# Reviewing a minibinder against a TfoX/Sxy family protein

The starting design is a 75-residue, three-helix minibinder set against a TfoX/Sxy family protein from Pseudomonadota. All structures and binding effects here are model predictions, not experimental findings.

Target: MANSLAGEVAYTLRGLGDVEVRRFFAGSSLRLGGVQFAFVMKGVLYLRVNDLTRGKFEDAGCKPFSYAGGDRKMTVASYYEAPADVMEDPSMLRRWVRDAHRAAIQAKSAGRRGWQRRAKRT

Starting design: SEKELRELIERIMELAEEMDSPAEVQEEVAKRALRIFAAGSSLSPGEMEEILRKALSAKSAEEAREFLERVAESQ

Predicted starting complex, target first:
């Protein structure tokens, strides 16, 4: 499946390092240095956030990614829509992606430790 | 609970990234695992982790579906 938005974003970001696009559910994952910092689904770019960055997304009116499981709609608070003005400005996009990549790195460290403890207790 | 379901979908997304599963397997696993958990599963967190990893190791959506249907039937 071709996803031209993911390819265009990866091209814009090429100066940051090795940016890869891979299939991910019904869309595409964007990875930098092997770490997923974003994905594209249904033509929308979602960037990884953490508690330090979530506010600027909300201030811009961006919503978290939502997943429809049966008759429920669940938000995934770790990913938010990229603002339209960020998408239109390559310099802003690169800055916001650096924040997303940092958030993704921090999440992998914290999540790995917490999940390992829970999984081993059972 | 809504918190537990959110944690489950986030874990599925993390494992899908880690294991580099085929996209159609990822979709099938998310759909089926959420159904099992929403139905009031008695599975422990450790049992659920093992089930998710085995399901995401499937080579096709059909293989993942068959495995998860057996899990659901055993509940």
């Amino acid at each position: 499946m071709a996803n031209s938005l993911a390819g265009e974003v990866a091209y814009t970001l090429r100066g940051l390092g090795d940016v890869e696009v891979r299939r991910f559910f019904a869309g595409s994952s964007l990875r930098l240095g092997g770490v997923q910092f974003a994905f594209v689904m249904k033509g929308v770019l979602y960037l990884r956030v953490n508690d330090l960055t979530r506010g600027k997304f909300e201030d811009a009116g961006c919503k978290p990614f939502s997943y429809a499981g049966g008759d429920r709609k669940m938000t995934v608070a770790s990913y938010y829509e990229a603002p339209a003005d960020v998408m239109e400005d390559p310099s802003m996009l690169r800055r916001w992606v650096r924040d997303a990549h940092r958030a993704a790195i921090q999440a992998k460290s914290a999540g790995r430790r917490g999940w390992q403890r829970r999984a081993k207790r059972t | 609970s809504e918190k537990e379901l959110r944690e489950l979908i986030e874990r599925i997304m993390e494992l899908a990234e880690e294991m580099d599963s085929p996209a159609e397997v990822q979709e099938e696993v998310a759909k089926r695992a959420l159904r099992i958990f929403a139905a009031g599963s008695s599975l422990s967190p450790g049992e659920m982790e093992e089930i998710l990893r085995k399901a995401l190791s499937a080579k096709s959506a059909e293989e993942a579906r068959e495995f998860l249907e057996r899990v659901a039937e055993s509940q």

Helix 1 lies across the target's strands and loops. Its M13 sits among target F24, F25, F39, V76 and Y79, while L5 and I9 reach toward target Y67, R72 and M74. Binder E17 and D20 pair with basic target residues. Helix 2 meets the target's F24–A26 loop through A23, Q26 and E27, and rests L34 on target Y67 and M74. On helix 3, E49 touches target W115.

Each step modifies the template, meaning the best design so far, and is compared with it.

## Step 1: A23M

The predicted interface for A23M is far worse than the template's. On helix 2, methionine lies against target F25 as alanine did, without finding another partner. Binder I9 gains contact with target M74, but binder E17 loses its salt bridge to target K108. The extra bulk may shift how the binder sits.

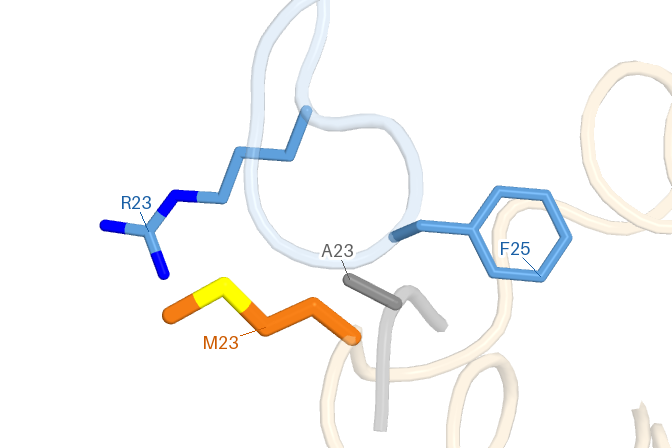
Binder A23M near target R23 and F25, with the old side chain in gray, the new one in orange and target residues in blue. Dashes in these pictures mark polar contacts in a single prediction; only those that persist from model to model count as bonds in the text.

## Step 2: Q26R

Predicted binding deteriorates sharply after Q26R. The helix 2 glutamine rests against target F24 and F25 and hydrogen-bonds to the F25 backbone. With arginine, the variant has no reliable placement. A long, positive side chain may suit this arginine-rich part of the target poorly.

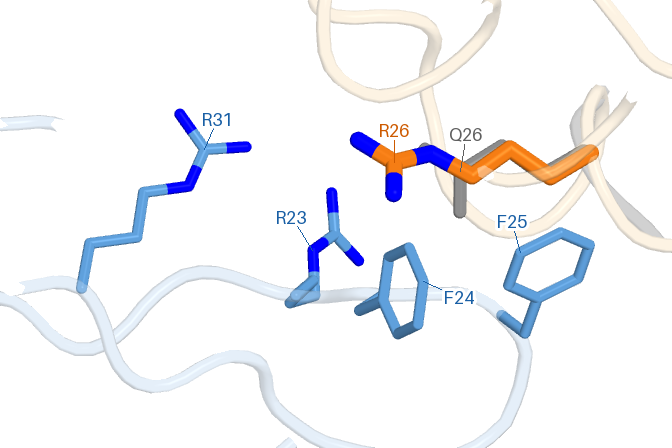
Q26R laid onto the template's pose, beside target R23, F24, F25 and R31.

## Step 3: M13R, L15F, E27G and K31F

Together, M13R, L15F, E27G and K31F make modelled binding much weaker. No dependable binding arrangement emerges. In the template, binder L15 has no lasting target contact and K31 only grazes target Y67, whereas M13 occupies an aromatic pocket and E27 covers target F25 and A26. Burying a charge in that pocket is a plausible cost, but the edits cannot be separated here.

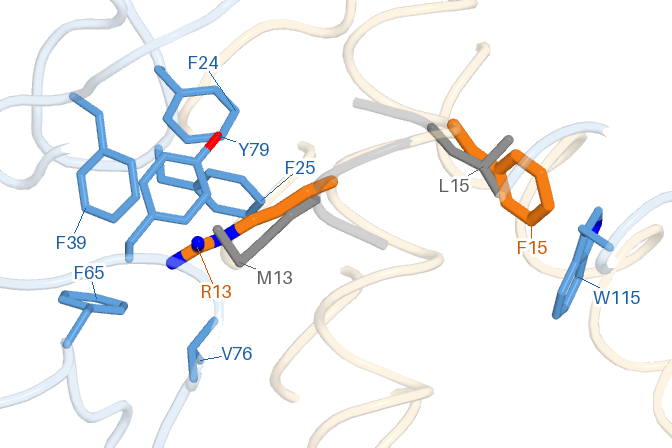
M13R and L15F laid onto the template's pose, with target F24, F25, F39, F65, V76, Y79 and W115.

## Step 4: E18D

E18D is predicted to strengthen binding. This helix 1 glutamate has no consistent partner, while the shorter aspartate forms a salt bridge with target K108. Binder E17 gives up K108 and the target Q36 backbone, gaining a salt bridge to target R48 and a hydrogen bond to target Y79. Binder M13 trades Y79 for target F65. The benefit probably comes from the neighboring acids each having their own basic partner. D18 enters the template.

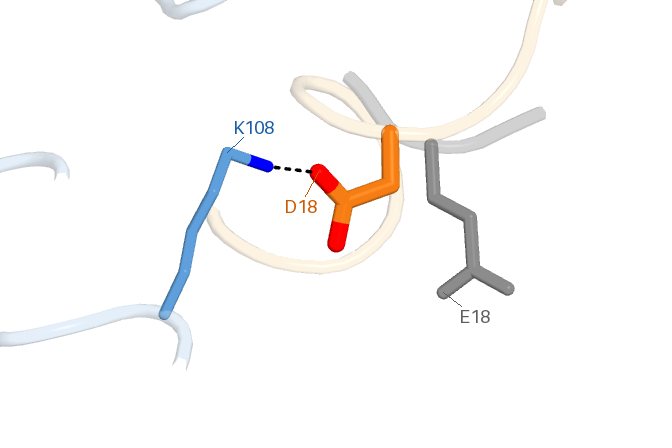
Binder E18D beside target K108.

## Step 5: E49D

The E49D variant is expected to bind the target better. In the current template, this helix 3 glutamate only brushes target W115, whereas aspartate settles against it. A shorter side chain may fit more easily beside the ring, though that is an inference. D49 is carried forward.

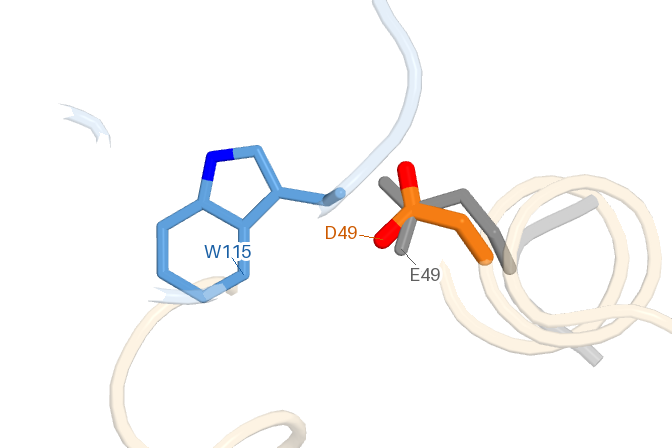
Binder E49D beside target W115.

## Step 6: R6E, I9A, M13F and D20E

The predicted verdict on R6E, I9A, M13F and D20E is that they destabilize binding. Binder positions 6 and 20 stay at the margin of the interface. Alanine at 9 keeps target Y67 but loses M74. Phenylalanine at 13 retains methionine's partners and adds target M41 and Y67. Wider contact need not mean a better fit: the rigid ring may crowd the pocket, or the alanine may leave a gap.

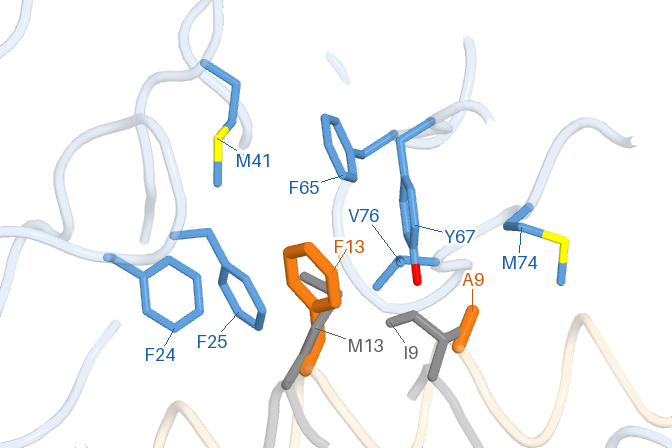
M13F and I9A among target F24, F25, M41, F65, Y67, M74 and V76.

## Step 7: I36L

The modelled interface for I36L is worse than the template's. Neither side chain at this helix 2 position holds a target contact. Elsewhere, binder L34 loses target M74 while L5 gains it, and M13 swaps target F65 for Y79. The effect looks indirect, perhaps through the packing of the binder's own helices.

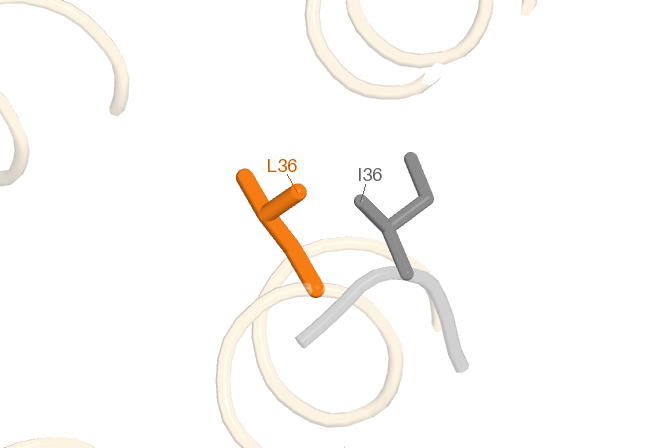
Binder I36L, with no target residue near enough to draw.

## Step 8: S21Q

Predicted binding falls steeply after S21Q. Neither residue engages the target, so the contacts do not explain the result. Position 21 lies in the loop before helix 2, where serine can cap a helix and may help hold the turn.

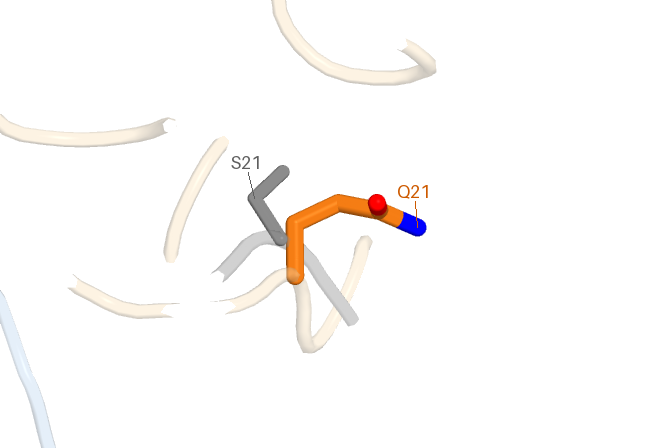
Binder S21Q, with no target residue within drawing range.

## Step 9: E10H, E14Q, E27I and L34M

E10H, E14Q, E27I and L34M together make computed binding weaker. Position 10 remains peripheral, and Q14 drops a faint contact with target R48. Isoleucine at 27 keeps target F25 but loses A26, including the backbone hydrogen bond that E27 makes in this template. Methionine at 34 keeps target Y67 and exchanges M74 for G69. Binder I9 and A30 also lose Y67. The cost cannot be assigned to any one edit.

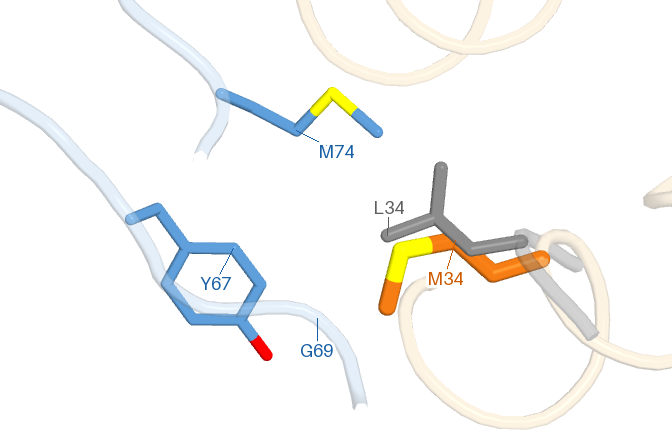
Binder L34M near target Y67, G69 and M74.

## Step 10: E27G

E27G is predicted to weaken binding greatly. Glycine scarcely reaches target F25 and loses both the packing and the hydrogen bond at target A26. Binder A30 and L34 also lose contact with target Y67 and M74, respectively. Glycine probably costs both a grip on the target loop and some rigidity in helix 2. This edit alone could account for much of the loss in step 3.

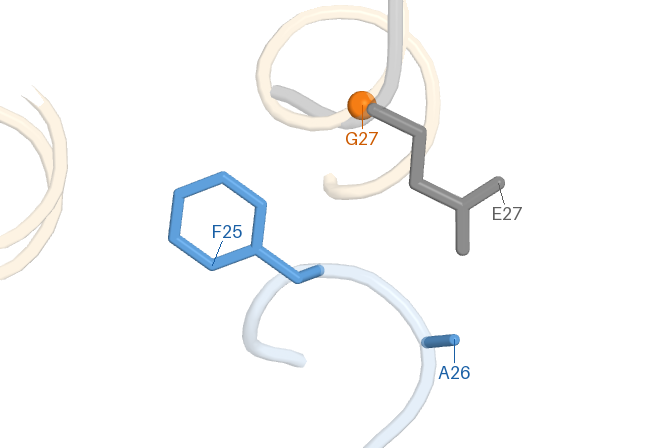
Binder E27G beside target F25 and A26.

## Step 11: R6H

The R6H variant is expected to bind about as well as the template. On helix 1, arginine skims target M74 and T75, while histidine lies against both, and binder L5 also gains M74. These added contacts at the edge bring no clear benefit, so R6 stays.

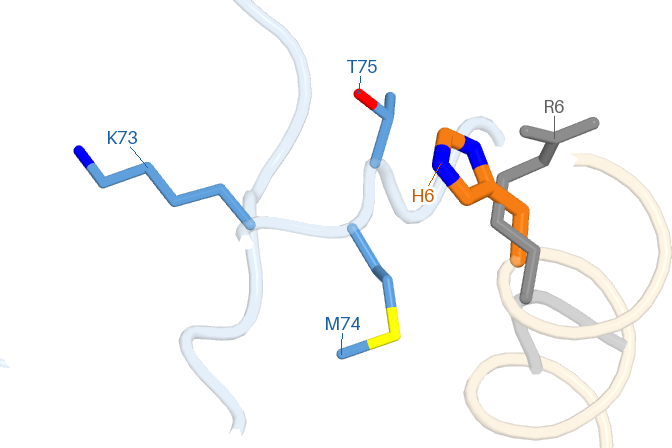
Binder R6H beside target K73, M74 and T75.

## Step 12: E10K, E17Q, Q26V and L34Y

For E10K, E17Q, Q26V and L34Y, the prediction is strongly destabilized binding. The variant cannot be placed with confidence. Glutamine at 17 lacks the charge that pairs with target R48, and valine at 26 has no polar group to offer the target F25 backbone. Lysine at 10 adds positive charge near a basic surface, and tyrosine enlarges the residue facing target Y67 and M74. Any of these could contribute.

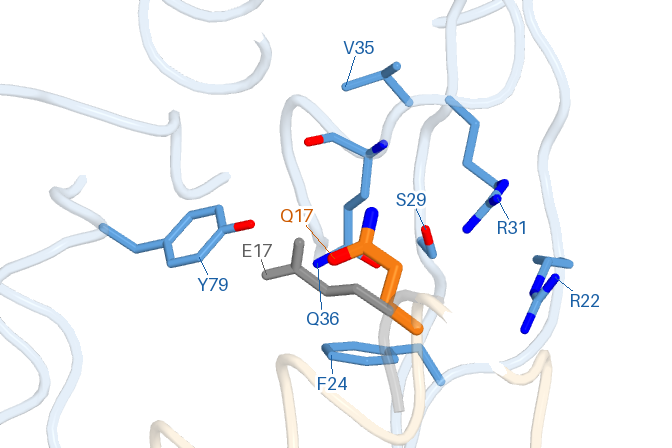
E17Q laid onto the template's pose, near target R22, F24, R31, Q36 and Y79.

## Step 13: L34F

The predicted interface for L34F is poorer than the template's. Phenylalanine keeps leucine's partners, target Y67 and M74, and adds G69, while binder E7 gains a salt bridge to target R118. The contacts alone do not explain the decline. A flat ring may fit this patch less well than a compact, branched side chain.

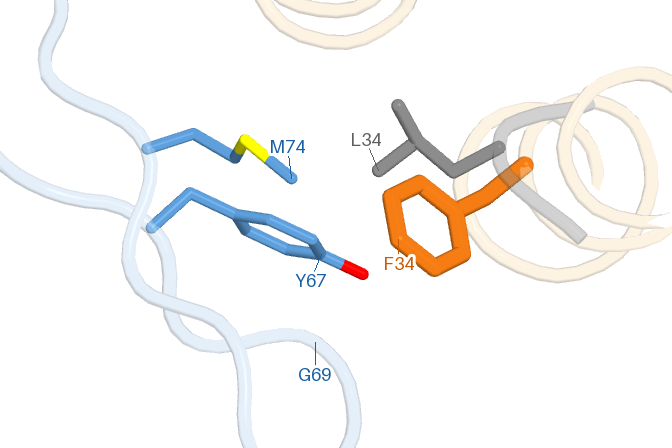
Binder L34F with target Y67, G69 and M74.

## Step 14: E10H, A23F, E27S and A30Y

Modelled binding deteriorates severely after E10H, A23F, E27S and A30Y. No trustworthy pose is found. E10 is marginal in the template, but binder A23 and A30 sit against target R23 and Y67, where large rings may not fit. Serine also shortens the side chain that reaches target A26. The pattern agrees with the A23M and E27G results without isolating a cause.

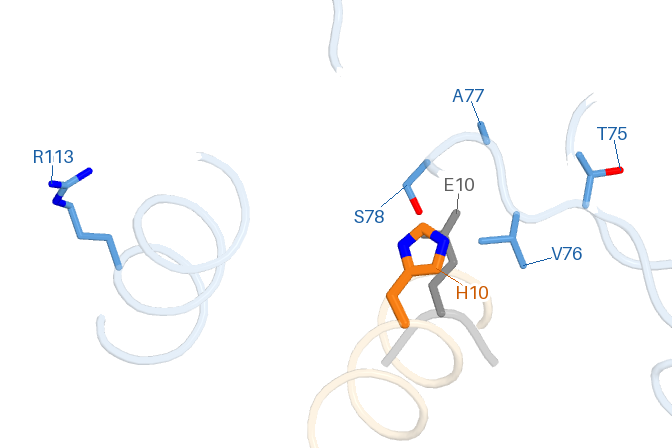
E10H laid onto the template's pose, near target T75, V76, A77, S78 and R113.

## Step 15: I9Y

I9Y makes predicted binding weaker. Isoleucine on helix 1 spans target Y67 and M74. Tyrosine keeps Y67 but leaves M74 for F65 and V76, which also line the pocket around binder M13. Binder A30 loses Y67 as well. The larger ring may be crowding a space that is already filled.

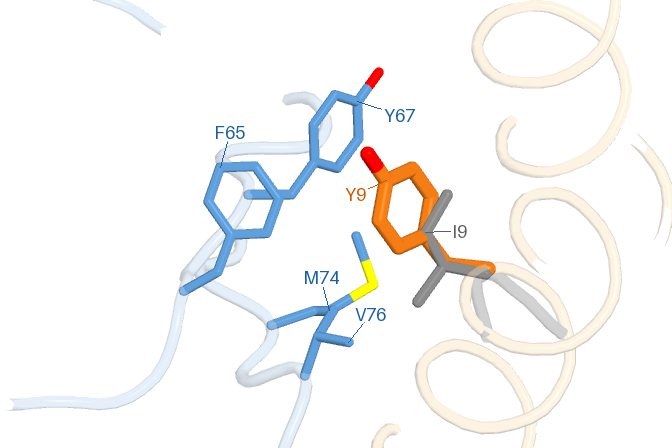
Binder I9Y among target F65, Y67, M74 and V76.

## Step 16: D49A

D49A is predicted to leave binding essentially unchanged. Alanine gives up the contact with target W115, so that contact appears dispensable. The gain in step 5 may therefore owe more to removing the longer glutamate than to anything aspartate adds. The template keeps D49.

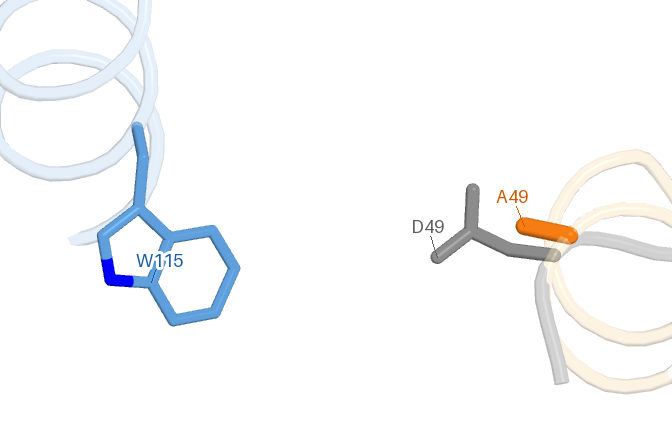
Binder D49A near target W115.

## Step 17: L34Y

The L34Y variant is expected to bind much worse. Tyrosine leaves target Y67 and M74 and rests on R72 instead. Binder M13 loses target F65, A30 loses Y67, and E27 loses its hydrogen bond to the A26 backbone. As with phenylalanine, a ring seems ill suited here, and the added hydroxyl may displace helix 2 further.

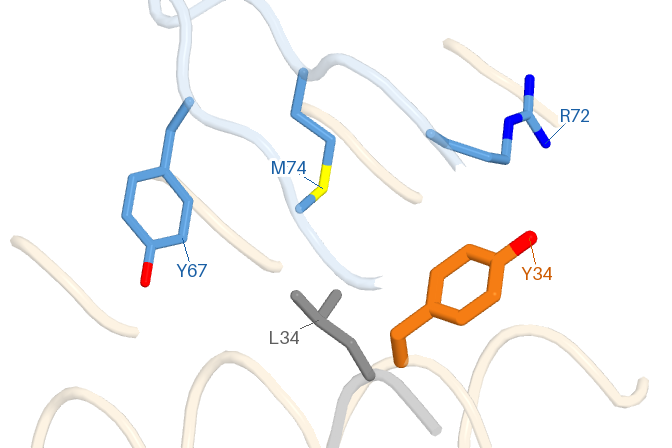
Binder L34Y with target Y67, R72 and M74.

## Step 18: D20E, F37Q, A38E and A58F

The predicted verdict on D20E, F37Q, A38E and A58F is that they stabilize binding. In the loop, E20 turns a glancing contact with target R22 into a salt bridge. On helix 2, E38 pairs with target R72, where alanine had no partner. Positions 37 and 58 make no lasting target contact before or after. The new charge pairs are a reasonable explanation, but no edit is isolated, and E20 forms no such bridge in step 6. All four edits enter the template.

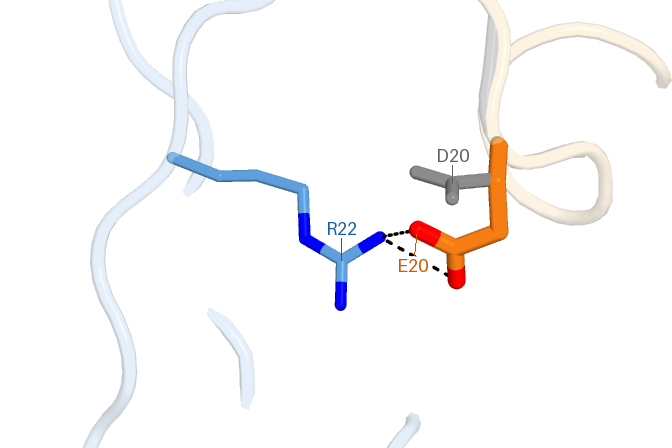
Binder D20E beside target R22.

## The resulting design

The best design overall carries E18D, D20E, F37Q, A38E, E49D and A58F. Its interface is modelled with confidence, and it is predicted to bind far better than the starting design.

Final design: SEKELRELIERIMELAEDMESPAEVQEEVAKRALRIQEAGSSLSPGEMDEILRKALSFKSAEEAREFLERVAESQ

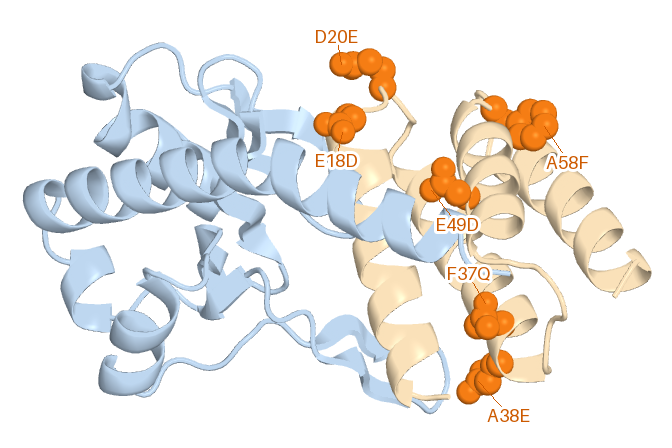
The final complex, with the target in pale blue, the binder in pale orange and the side chains that differ from the start as orange spheres.

## What this target wants from a binder

The predictions favor a hydrophobic center built from moderately sized, nonaromatic side chains. Binder M13 fills the pocket of target F24, F25, F39, F65 and V76, although it is only ever varied alongside other edits. I9 and L34 share target Y67 and M74, and aromatic replacements at either position are disfavored.

At the target's F24–A26 loop, the predictions favor a small residue at binder position 23, glutamine at 26 for the backbone hydrogen bond, and glutamate at 27. Bulk at 23, arginine at 26 and glycine at 27 are best avoided.

Around the rim, they favor acids that reach the target's basic residues: binder E17 to R48, D18 to K108, E20 to R22 and E38 to R72. Only the D18 gain is isolated. Position 6 tolerates histidine, and position 49 accepts aspartate or alanine. Binder S21 and I36 are worth keeping even without direct target contacts, since replacing either weakens predicted binding.